# Substitutions in a nanobody designed against a spore coat protein

The starting design was a 125-residue nanobody (VHH) modelled against a spore coat protein from a Syntrophomonadaceae bacterium, possibly a single domain of that protein.

Target sequence: MKKLTPAEMLQLRELIQMEANALAMARVTHHVIQDPEFKSLSDAGIKAMENRVREMQMFINDHDLIPRGVQ

Starting nanobody: QVQLVESGGGVVQTGDSLMLSCTVSGHIASIFLMGWFRQTPRKQREFVAAIVRGSGATIYGNSVKGRFTVSRDNAKNMVYLRMNSLKPEDTAVYFCAVALRFSLEVFYEEGYNYWGQGTQVTVSS

Structure prediction before any mutation:
Amino acid sequence: MKKLTPAEMLQLRELIQMEANALAMARVTHHVIQDPEFKSLSDAGIKAMENRVREMQMFINDHDLIPRGVQ
Amino acid sequence: QVQLVESGGGVVQTGDSLMLSCTVSGHIASIFLMGWFRQTPRKQREFVAAIVRGSGATIYGNSVKGRFTVSRDNAKNMVYLRMNSLKPEDTAVYFCAVALRFSLEVFYEEGYNYWGQGTQVTVSS
Repeated sequence: MKKLTPAEMLQLRELIQMEANALAMARVTHHVIQDPEFKSLSDAGIKAMENRVREMQMFINDHDLIPRGVQ
Repeated sequence: QVQLVESGGGVVQTGDSLMLSCTVSGHIASIFLMGWFRQTPRKQREFVAAIVRGSGATIYGNSVKGRFTVSRDNAKNMVYLRMNSLKPEDTAVYFCAVALRFSLEVFYEEGYNYWGQGTQVTVSS
């Protein structure tokens, strides 16, 4: 796995935050969907997004712990 | 399978702006990240910019941050690269690329699964 520069790491943390914000918006939007088919697709999309956000955070946290000398 | 077709390349002057387009087709629902790389002869492809298809989150290469903007239009399945304040050093073949999953290699060509054929951008001094 390649070492990320501090600037690259910062961008990935910002990207993860934006993904988390999009997930929060998707959950709010999901609440108002009335069409059962769209609501089912929305639910599946939310589940996929939740899994992706968790994986991204785990990767970043593991990278931070291993290359602790990065300022 | 995902297919990518770039357009909008050309010859411009130092200081000009140019916008590249990439048409994305195929299994679009599987796409996580859509981006741009560039390549000069005898060099590896350099990361330029990318955007998450769903959320619109963006990342940029250090040499272009502040000058280039990546955007997308999911209704048209397009990704764009607006290049402002162009310099001769920006001269390259620009490639559209797609990543299906997140990885820490998203700043490198190894993180991307599908590639376009490229469009030439030439910036005259």

Every structure and every shift in binding described here was computed, and none was checked by experiment. Residues are numbered sequentially along each chain, not by an antibody scheme.

The nanobody lay across a largely helical surface. In CDR2, Val52, Ala57 and Ile59 gathered around target Leu15, while Ser55 hydrogen-bonded to target Glu19. The backbone of framework Tyr60 bonded to target Gln11, and Phe32 of CDR1 rested against target Arg52 and Met56.

In CDR3, Phe102 covered target Leu12, Met56 and Phe59, flanked by the binder's Leu104 and Phe107. Tyr108 and Glu110 of the same loop met target Lys2, the glutamate through a salt bridge. This design served as the first reference.

## Step 1: F32W, V106T, F107N

F32W, V106T and F107N made predicted binding much weaker. In the reference, Phe32 had lain against target Arg52 and Met56, Val106 had grazed target Leu12, and Phe107 had covered target Glu8, Gln11 and Leu12. The variant could not be placed reliably. Polar side chains may have suited the leucine poorly, or tryptophan may have been too large, but these effects could not be separated. The reference stayed.

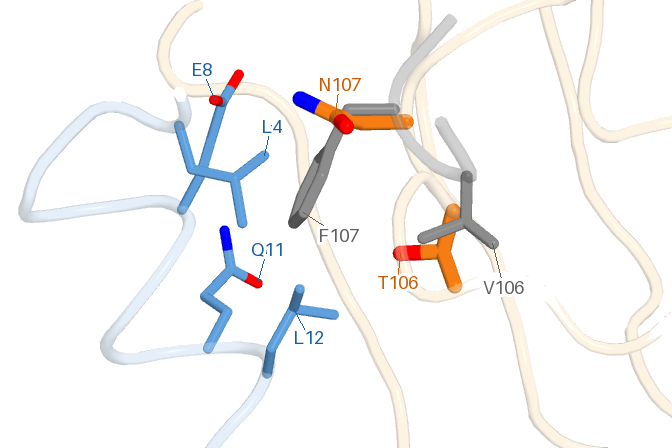
F107N and V106T laid onto the earlier pose near target Leu4, Glu8, Gln11 and Leu12, with old side chains gray, new ones orange and target residues blue. Here and below, any dashes link polar atoms that lie close in one sampled model; some don't hold up in repeat predictions, and the text doesn't count them.

## Step 2: A29F, R101S, N113D

A29F, R101S and N113D left the binder about as potent as the reference at binding the target, according to the prediction. Position 29 in CDR1 and positions 101 and 113 in CDR3 had no lasting target contact before or after. That probably explained why an added ring and a more negative charge mattered so little. The substitutions were not kept.

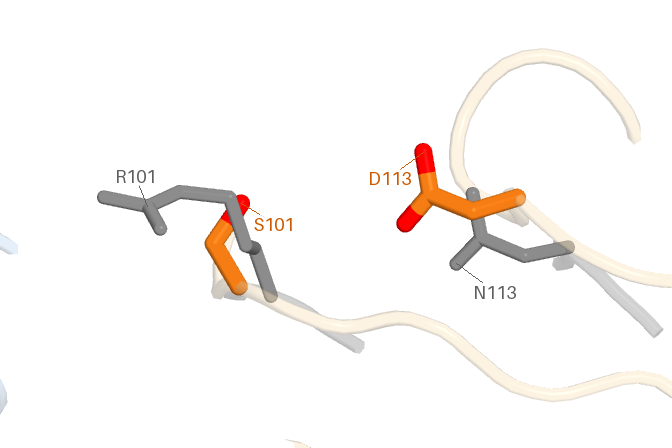
R101S and N113D, with no target residue near enough to be drawn.

## Step 3: S55T, T58S, F107L

Adding S55T, T58S and F107L to the binder was expected to make binding weaker. Thr55 kept the hydrogen bond to target Glu19 and leaned on that residue and Ala22. Binder position 58 shifted its faint contact from target Gln11 to Met18, and Leu107 met the same partners as the phenylalanine had.

Elsewhere, binder Arg101 gained a salt bridge to target Glu55, but Val52 exchanged target Leu15 for Glu19, and Ile59 lost target Gln11. Looser CDR2 packing may have outweighed the gains, though no single cause was isolated. The reference was unchanged.

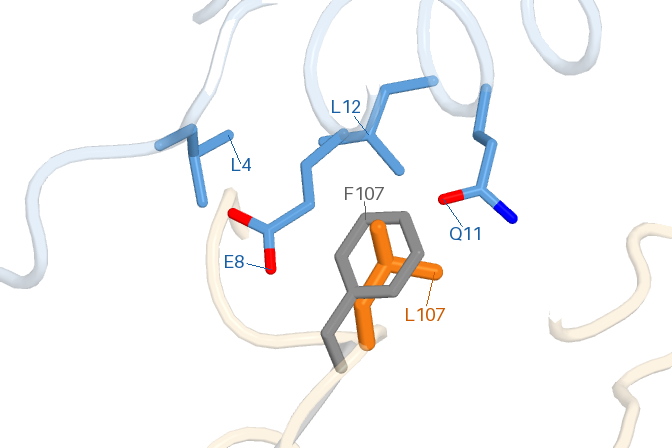
F107L beside target Leu4, Glu8, Gln11 and Leu12.

## Step 4: A57I

A57I made computed binding weaker. The methyl group of Ala57 in CDR2 had fitted against target Leu15 and Met18, whereas the isoleucine variant gave no dependable pose. Isoleucine matches those nonpolar neighbours chemically, so size was the likelier problem: a branched side chain may have pushed the loop off the helix. Alanine was retained.

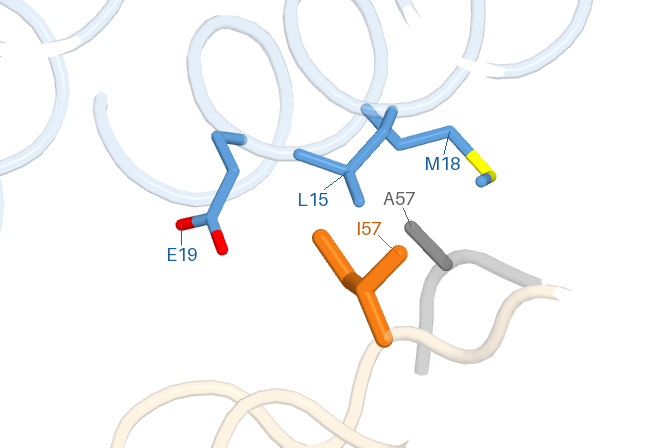
A57I beside target Leu15, Met18 and Glu19.

## Step 5: S55T, F102E, F107V

S55T, F102E and F107V were predicted to render the binder far less potent at binding than the reference. The new binding geometry was uncertain. Phe102 had covered the hydrophobic patch of target Leu12, Met56 and Phe59, where burying a carboxylate would probably be costly. Val107 also offered less surface to target Glu8, Gln11 and Leu12, and Thr55 added bulk beside target Glu19, so the loss may have been shared. None was carried forward.

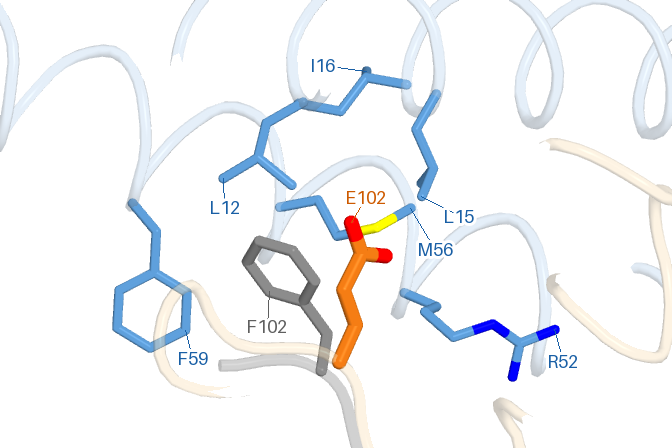
F102E laid onto the earlier pose among target Leu12, Leu15, Ile16, Arg52, Met56 and Phe59.

## Step 6: V52T

Adding V52T was expected to make binding tighter. Val52 in CDR2 had touched target Leu15. Threonine kept that contact and also reached target Glu19, forming a hydrogen bond. Nearby, binder Ser55 gained contact with target Met18 and a backbone hydrogen bond to Glu19, although binder Leu104 lost target Leu4.

Threonine has nearly the shape of valine, with a hydroxyl replacing one methyl, which apparently suited a position between a leucine and a carboxylate. This variant became the reference.

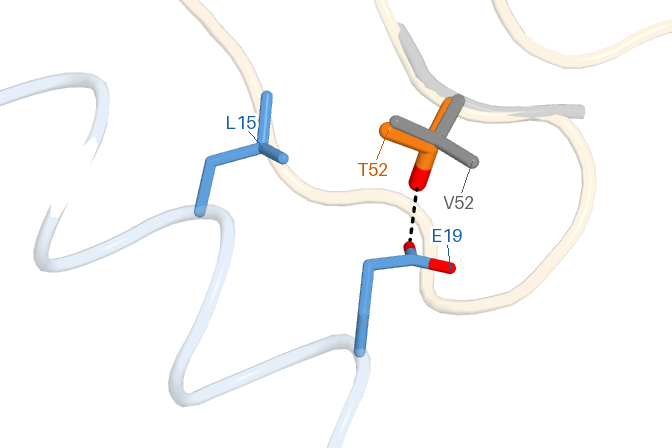
V52T beside target Leu15 and Glu19.

## Step 7: F32Y, I59V

F32Y and I59V made modelled binding much weaker. Phe32 had rested on target Arg52 and Met56, and Ile59 on target Gln11, but no trustworthy pose emerged for the variant. Both substitutions were conservative, adding a hydroxyl and removing a carbon, and the old contacts did not explain so large a loss in this background. The reference stayed.

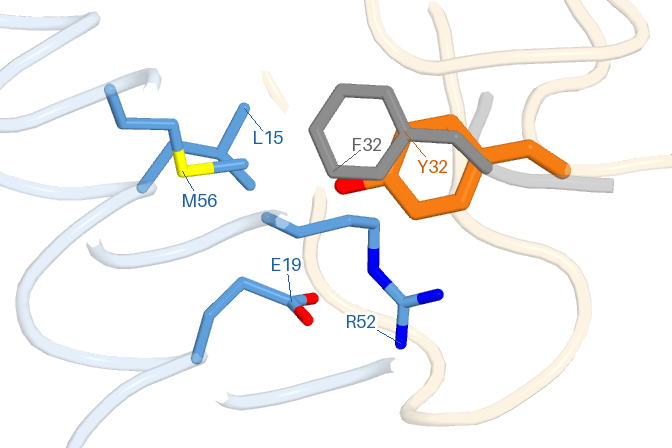
F32Y beside target Leu15, Glu19, Arg52 and Met56.

## Step 8: S55N, L100K

Relative to the reference, S55N and L100K lowered the binder's predicted binding potency. Ser55 had nestled against target Met18 and Glu19, bonding to the latter through side chain and backbone. Asn55 still bonded to Glu19 and reached the backbone of Met18, but the close packing disappeared, and binder Thr52 lost its hold on Glu19.

In CDR3, Leu100 had brushed target Arg52, while Lys100 found no steady partner. The disturbed Glu19 network was a plausible cause, though the lysine could have contributed. Both substitutions were dropped.

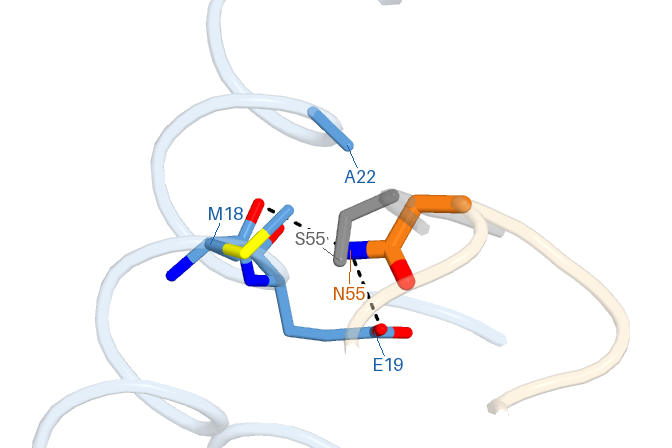
S55N beside target Met18, Glu19 and Ala22.

## Step 9: G54A, I59V, Y108R

Adding G54A, I59V and Y108R was expected to make little difference to binding. Ala54 only grazed target Glu19, as glycine had, and Val59 preserved the contact with target Gln11. Tyr108 had lain against target Lys2, whereas Arg108 placed a like charge near it. Any repulsion was apparently small or offset by the other substitutions. The reference was kept.

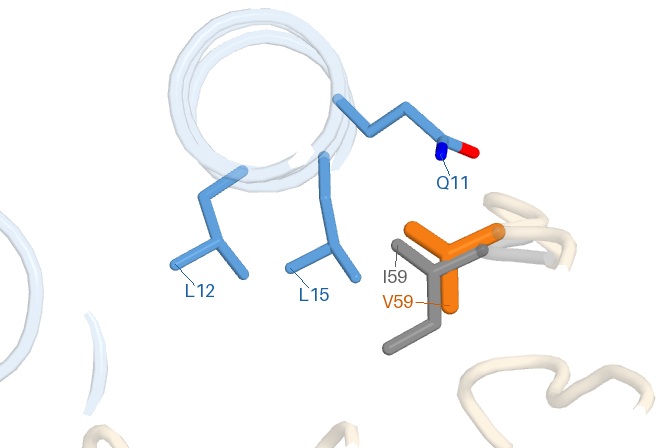
I59V beside target Gln11, Leu12 and Leu15.

## Step 10: F32R, A57E

F32R and A57E made predicted binding far weaker. No reliable complex was obtained, but both substitutions put charge at sites of nonpolar packing. Arg32 would have faced the like-charged target Arg52, along with Met56, and Glu57 would have had to fit where alanine met target Leu15 and Met18. Either mismatch could have been responsible, and neither substitution was kept.

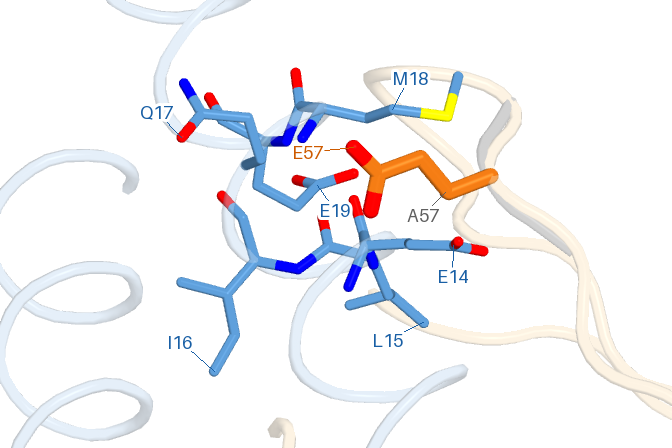
A57E laid onto the earlier pose near target Glu14, Leu15, Met18 and Glu19.

## Step 11: S55K, L104F

S55K and L104F were computed to render the binder much less potent at binding than the reference. The variant's position on the target was unresolved. Although lysine complements the charge of target Glu19, its long chain probably could not reproduce serine's short-range hydrogen bonds. A rigid ring at binder position 104 may also have crowded target Phe59 and His63, which leucine had contacted. The reference stood.

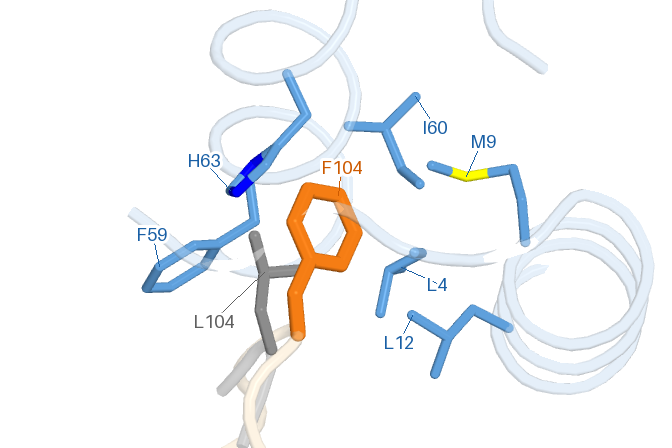
L104F among target Leu4, Met9, Leu12, Phe59, Ile60 and His63.

## Step 12: G54A, L104G

With G54A and L104G added, binding was expected to be tighter. Ala54 kept a light touch on target Glu19 and also brushed Met49. Gly104 gave up leucine's packing against target Phe59 and His63, merely skimming Leu4 and Phe59. Meanwhile, binder Phe102 gained target Glu55, and binder Phe107 gained target Gln11.

Removing the leucine may have let CDR3 settle its aromatic rings more closely. G54A had brought no net gain among the substitutions of step 9, which hinted at L104G, but neither was tested alone. Both entered the new reference.

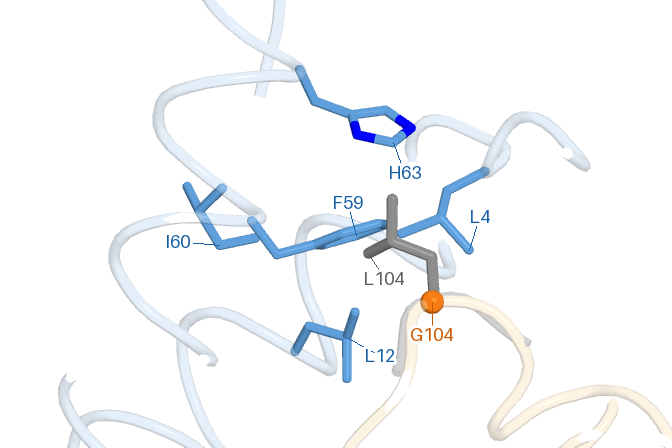
L104G among target Leu4, Leu12, Phe59, Ile60 and His63.

## Step 13: F32Y, I59V, Y108R

F32Y, I59V and Y108R made predicted binding stronger. Tyr32 stayed on target Arg52 and Met56 but lost the Leu15 contact that phenylalanine had in the reference. Val59 reached target Leu15 as well as Gln11. Arg108 lay against target Lys2, as tyrosine had, despite the like charge, and binder Phe107 lost target Gln11.

These modest shifts did not clearly explain the gain. F32Y with I59V had fared badly in step 7, so their effect apparently depended on Arg108, the step 12 substitutions, or both. The variant became the reference.

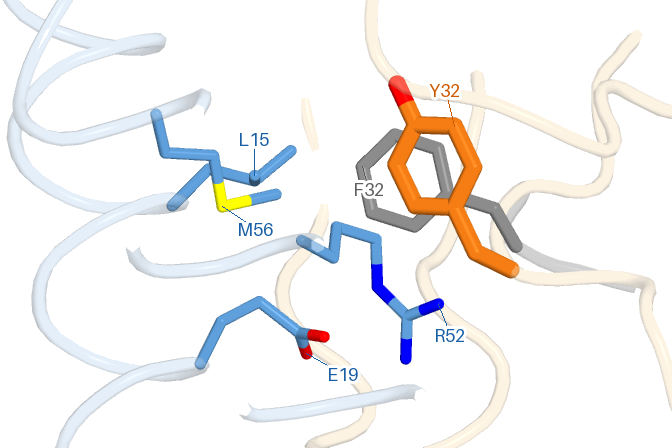
F32Y with target Leu15, Glu19, Arg52 and Met56 around it.

## Step 14: S55Y, V59Y, F102G

S55Y, V59Y and F102G left the binder with far lower predicted binding potency than the reference. The modelled pose was too uncertain to read. Tyrosines may have overfilled the spaces where Ser55 met target Met18 and Glu19 and where Val59 met target Gln11 and Leu15. Gly102 also removed the ring that had covered target Glu55, Met56 and Phe59. All three were discarded.

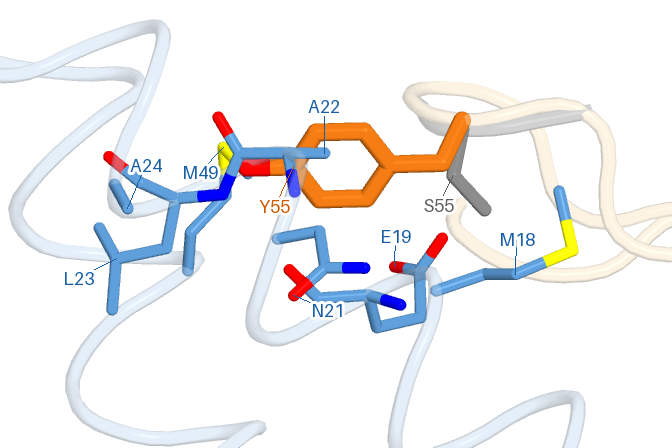
S55Y laid onto the earlier pose near target Met18, Glu19, Ala22 and Met49.

## Step 15: F107I

Adding F107I was expected to make binding much weaker. Phe107 had rested against target Leu4 and Glu8, and with isoleucine there the nanobody found no convincing placement. Because this substitution came alone, it suggested that hydrophobicity was not enough at this CDR3 position, and that the reach or flat face of the ring mattered. Phenylalanine stayed.

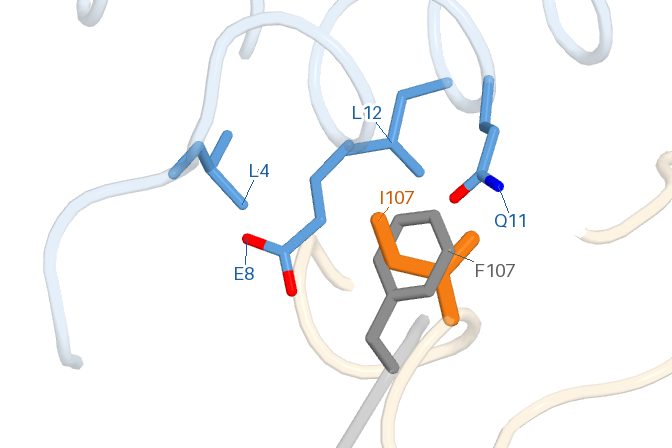
F107I beside target Leu4, Glu8, Gln11 and Leu12.

## Step 16: L33D, S55T, R108W

L33D, S55T and R108W made computed binding far weaker. New contacts could not be assigned with confidence. Leu33 in CDR1 had just reached target Leu15, probably a poor neighbour for aspartate. Thr55 added a methyl to the close network at target Glu19, and Trp108 put a bulky ring where arginine had met target Lys2. Their separate contributions were unknown, and the reference was retained.

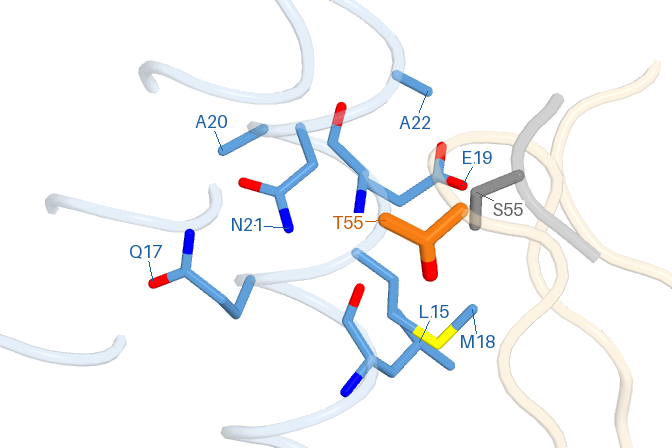
S55T laid onto the earlier pose near target Leu15, Met18, Glu19 and Ala22.

## Step 17: V59I, L100R, G104P

V59I, L100R and G104P were predicted to render the binder much less potent at binding than the reference. Ile59 kept target Gln11 and Leu15, and binder position 100 had no lasting contact in either form. Pro104 pressed against target Met1 and Phe59, where glycine had only skimmed Leu4, Leu12 and Phe59.

Binder Phe107 regained target Gln11, but Thr52 lost its packing with target Leu15 and Glu19, and Ser55 lost target Met18. Proline may have stiffened CDR3 and shifted CDR2 off its seat, although its effect was not isolated. The variant was set aside.

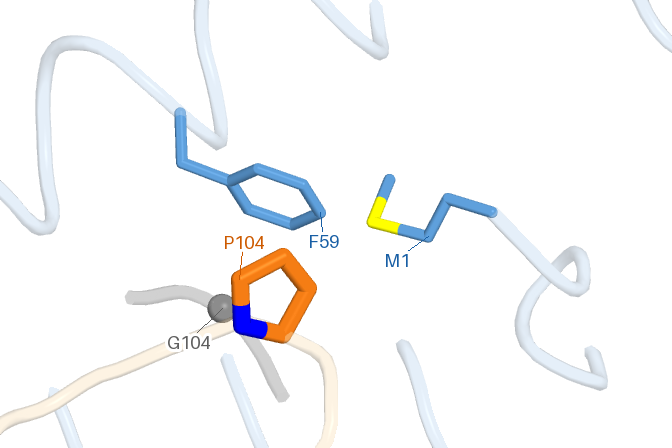
G104P beside target Met1 and Phe59.

## The final design

The best design overall came from step 13 and carried F32Y, V52T, G54A, I59V, L104G and Y108R. Its predicted binding was far stronger than that of the starting nanobody, and its interface was modelled with confidence.

Final nanobody: QVQLVESGGGVVQTGDSLMLSCTVSGHIASIYLMGWFRQTPRKQREFVAAITRASGATVYGNSVKGRFTVSRDNAKNMVYLRMNSLKPEDTAVYFCAVALRFSGEVFREEGYNYWGQGTQVTVSS

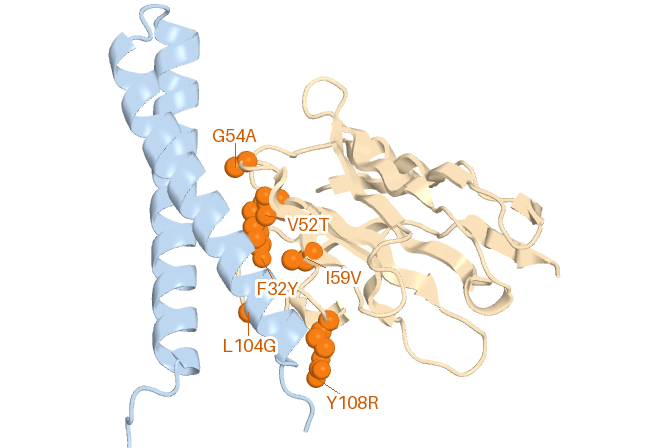
The whole final complex, with the target pale blue, the binder pale orange and the side chains that differ from the start as orange spheres.

## What this target wants from a binder

The predictions favored compact CDR2 side chains against the target helix bearing Gln11, Leu15, Met18 and Glu19. Binder Thr52 and Ser55 supplied small hydroxyl groups for target Glu19, and V52T was the only gain traced to a single substitution. Binder Ala57 and Val59 provided close nonpolar packing, beside the backbone bond from Tyr60 to target Gln11.

They also favored aromatic rings at binder positions 32, 102 and 107: Tyr32 on target Arg52 and Met56, Phe102 on target Glu55, Met56 and Phe59, and Phe107 on target Leu4 and Glu8. The evidence was most direct for Phe107, while tyrosine at 32 appeared to depend on its background. Binder Val106 covered target Leu12, Arg108 was tolerated beside target Lys2, and flexible Gly104 was preferred when introduced with Ala54.

The predictions disfavored designs with larger residues at binder positions 55 or 57, no ring at 102 or 107, charges facing the target's nonpolar surface, or phenylalanine or proline at 104. Most of those substitutions came in combinations, so the firmest cautions were against enlarging Ala57 and giving up the ring of Phe107.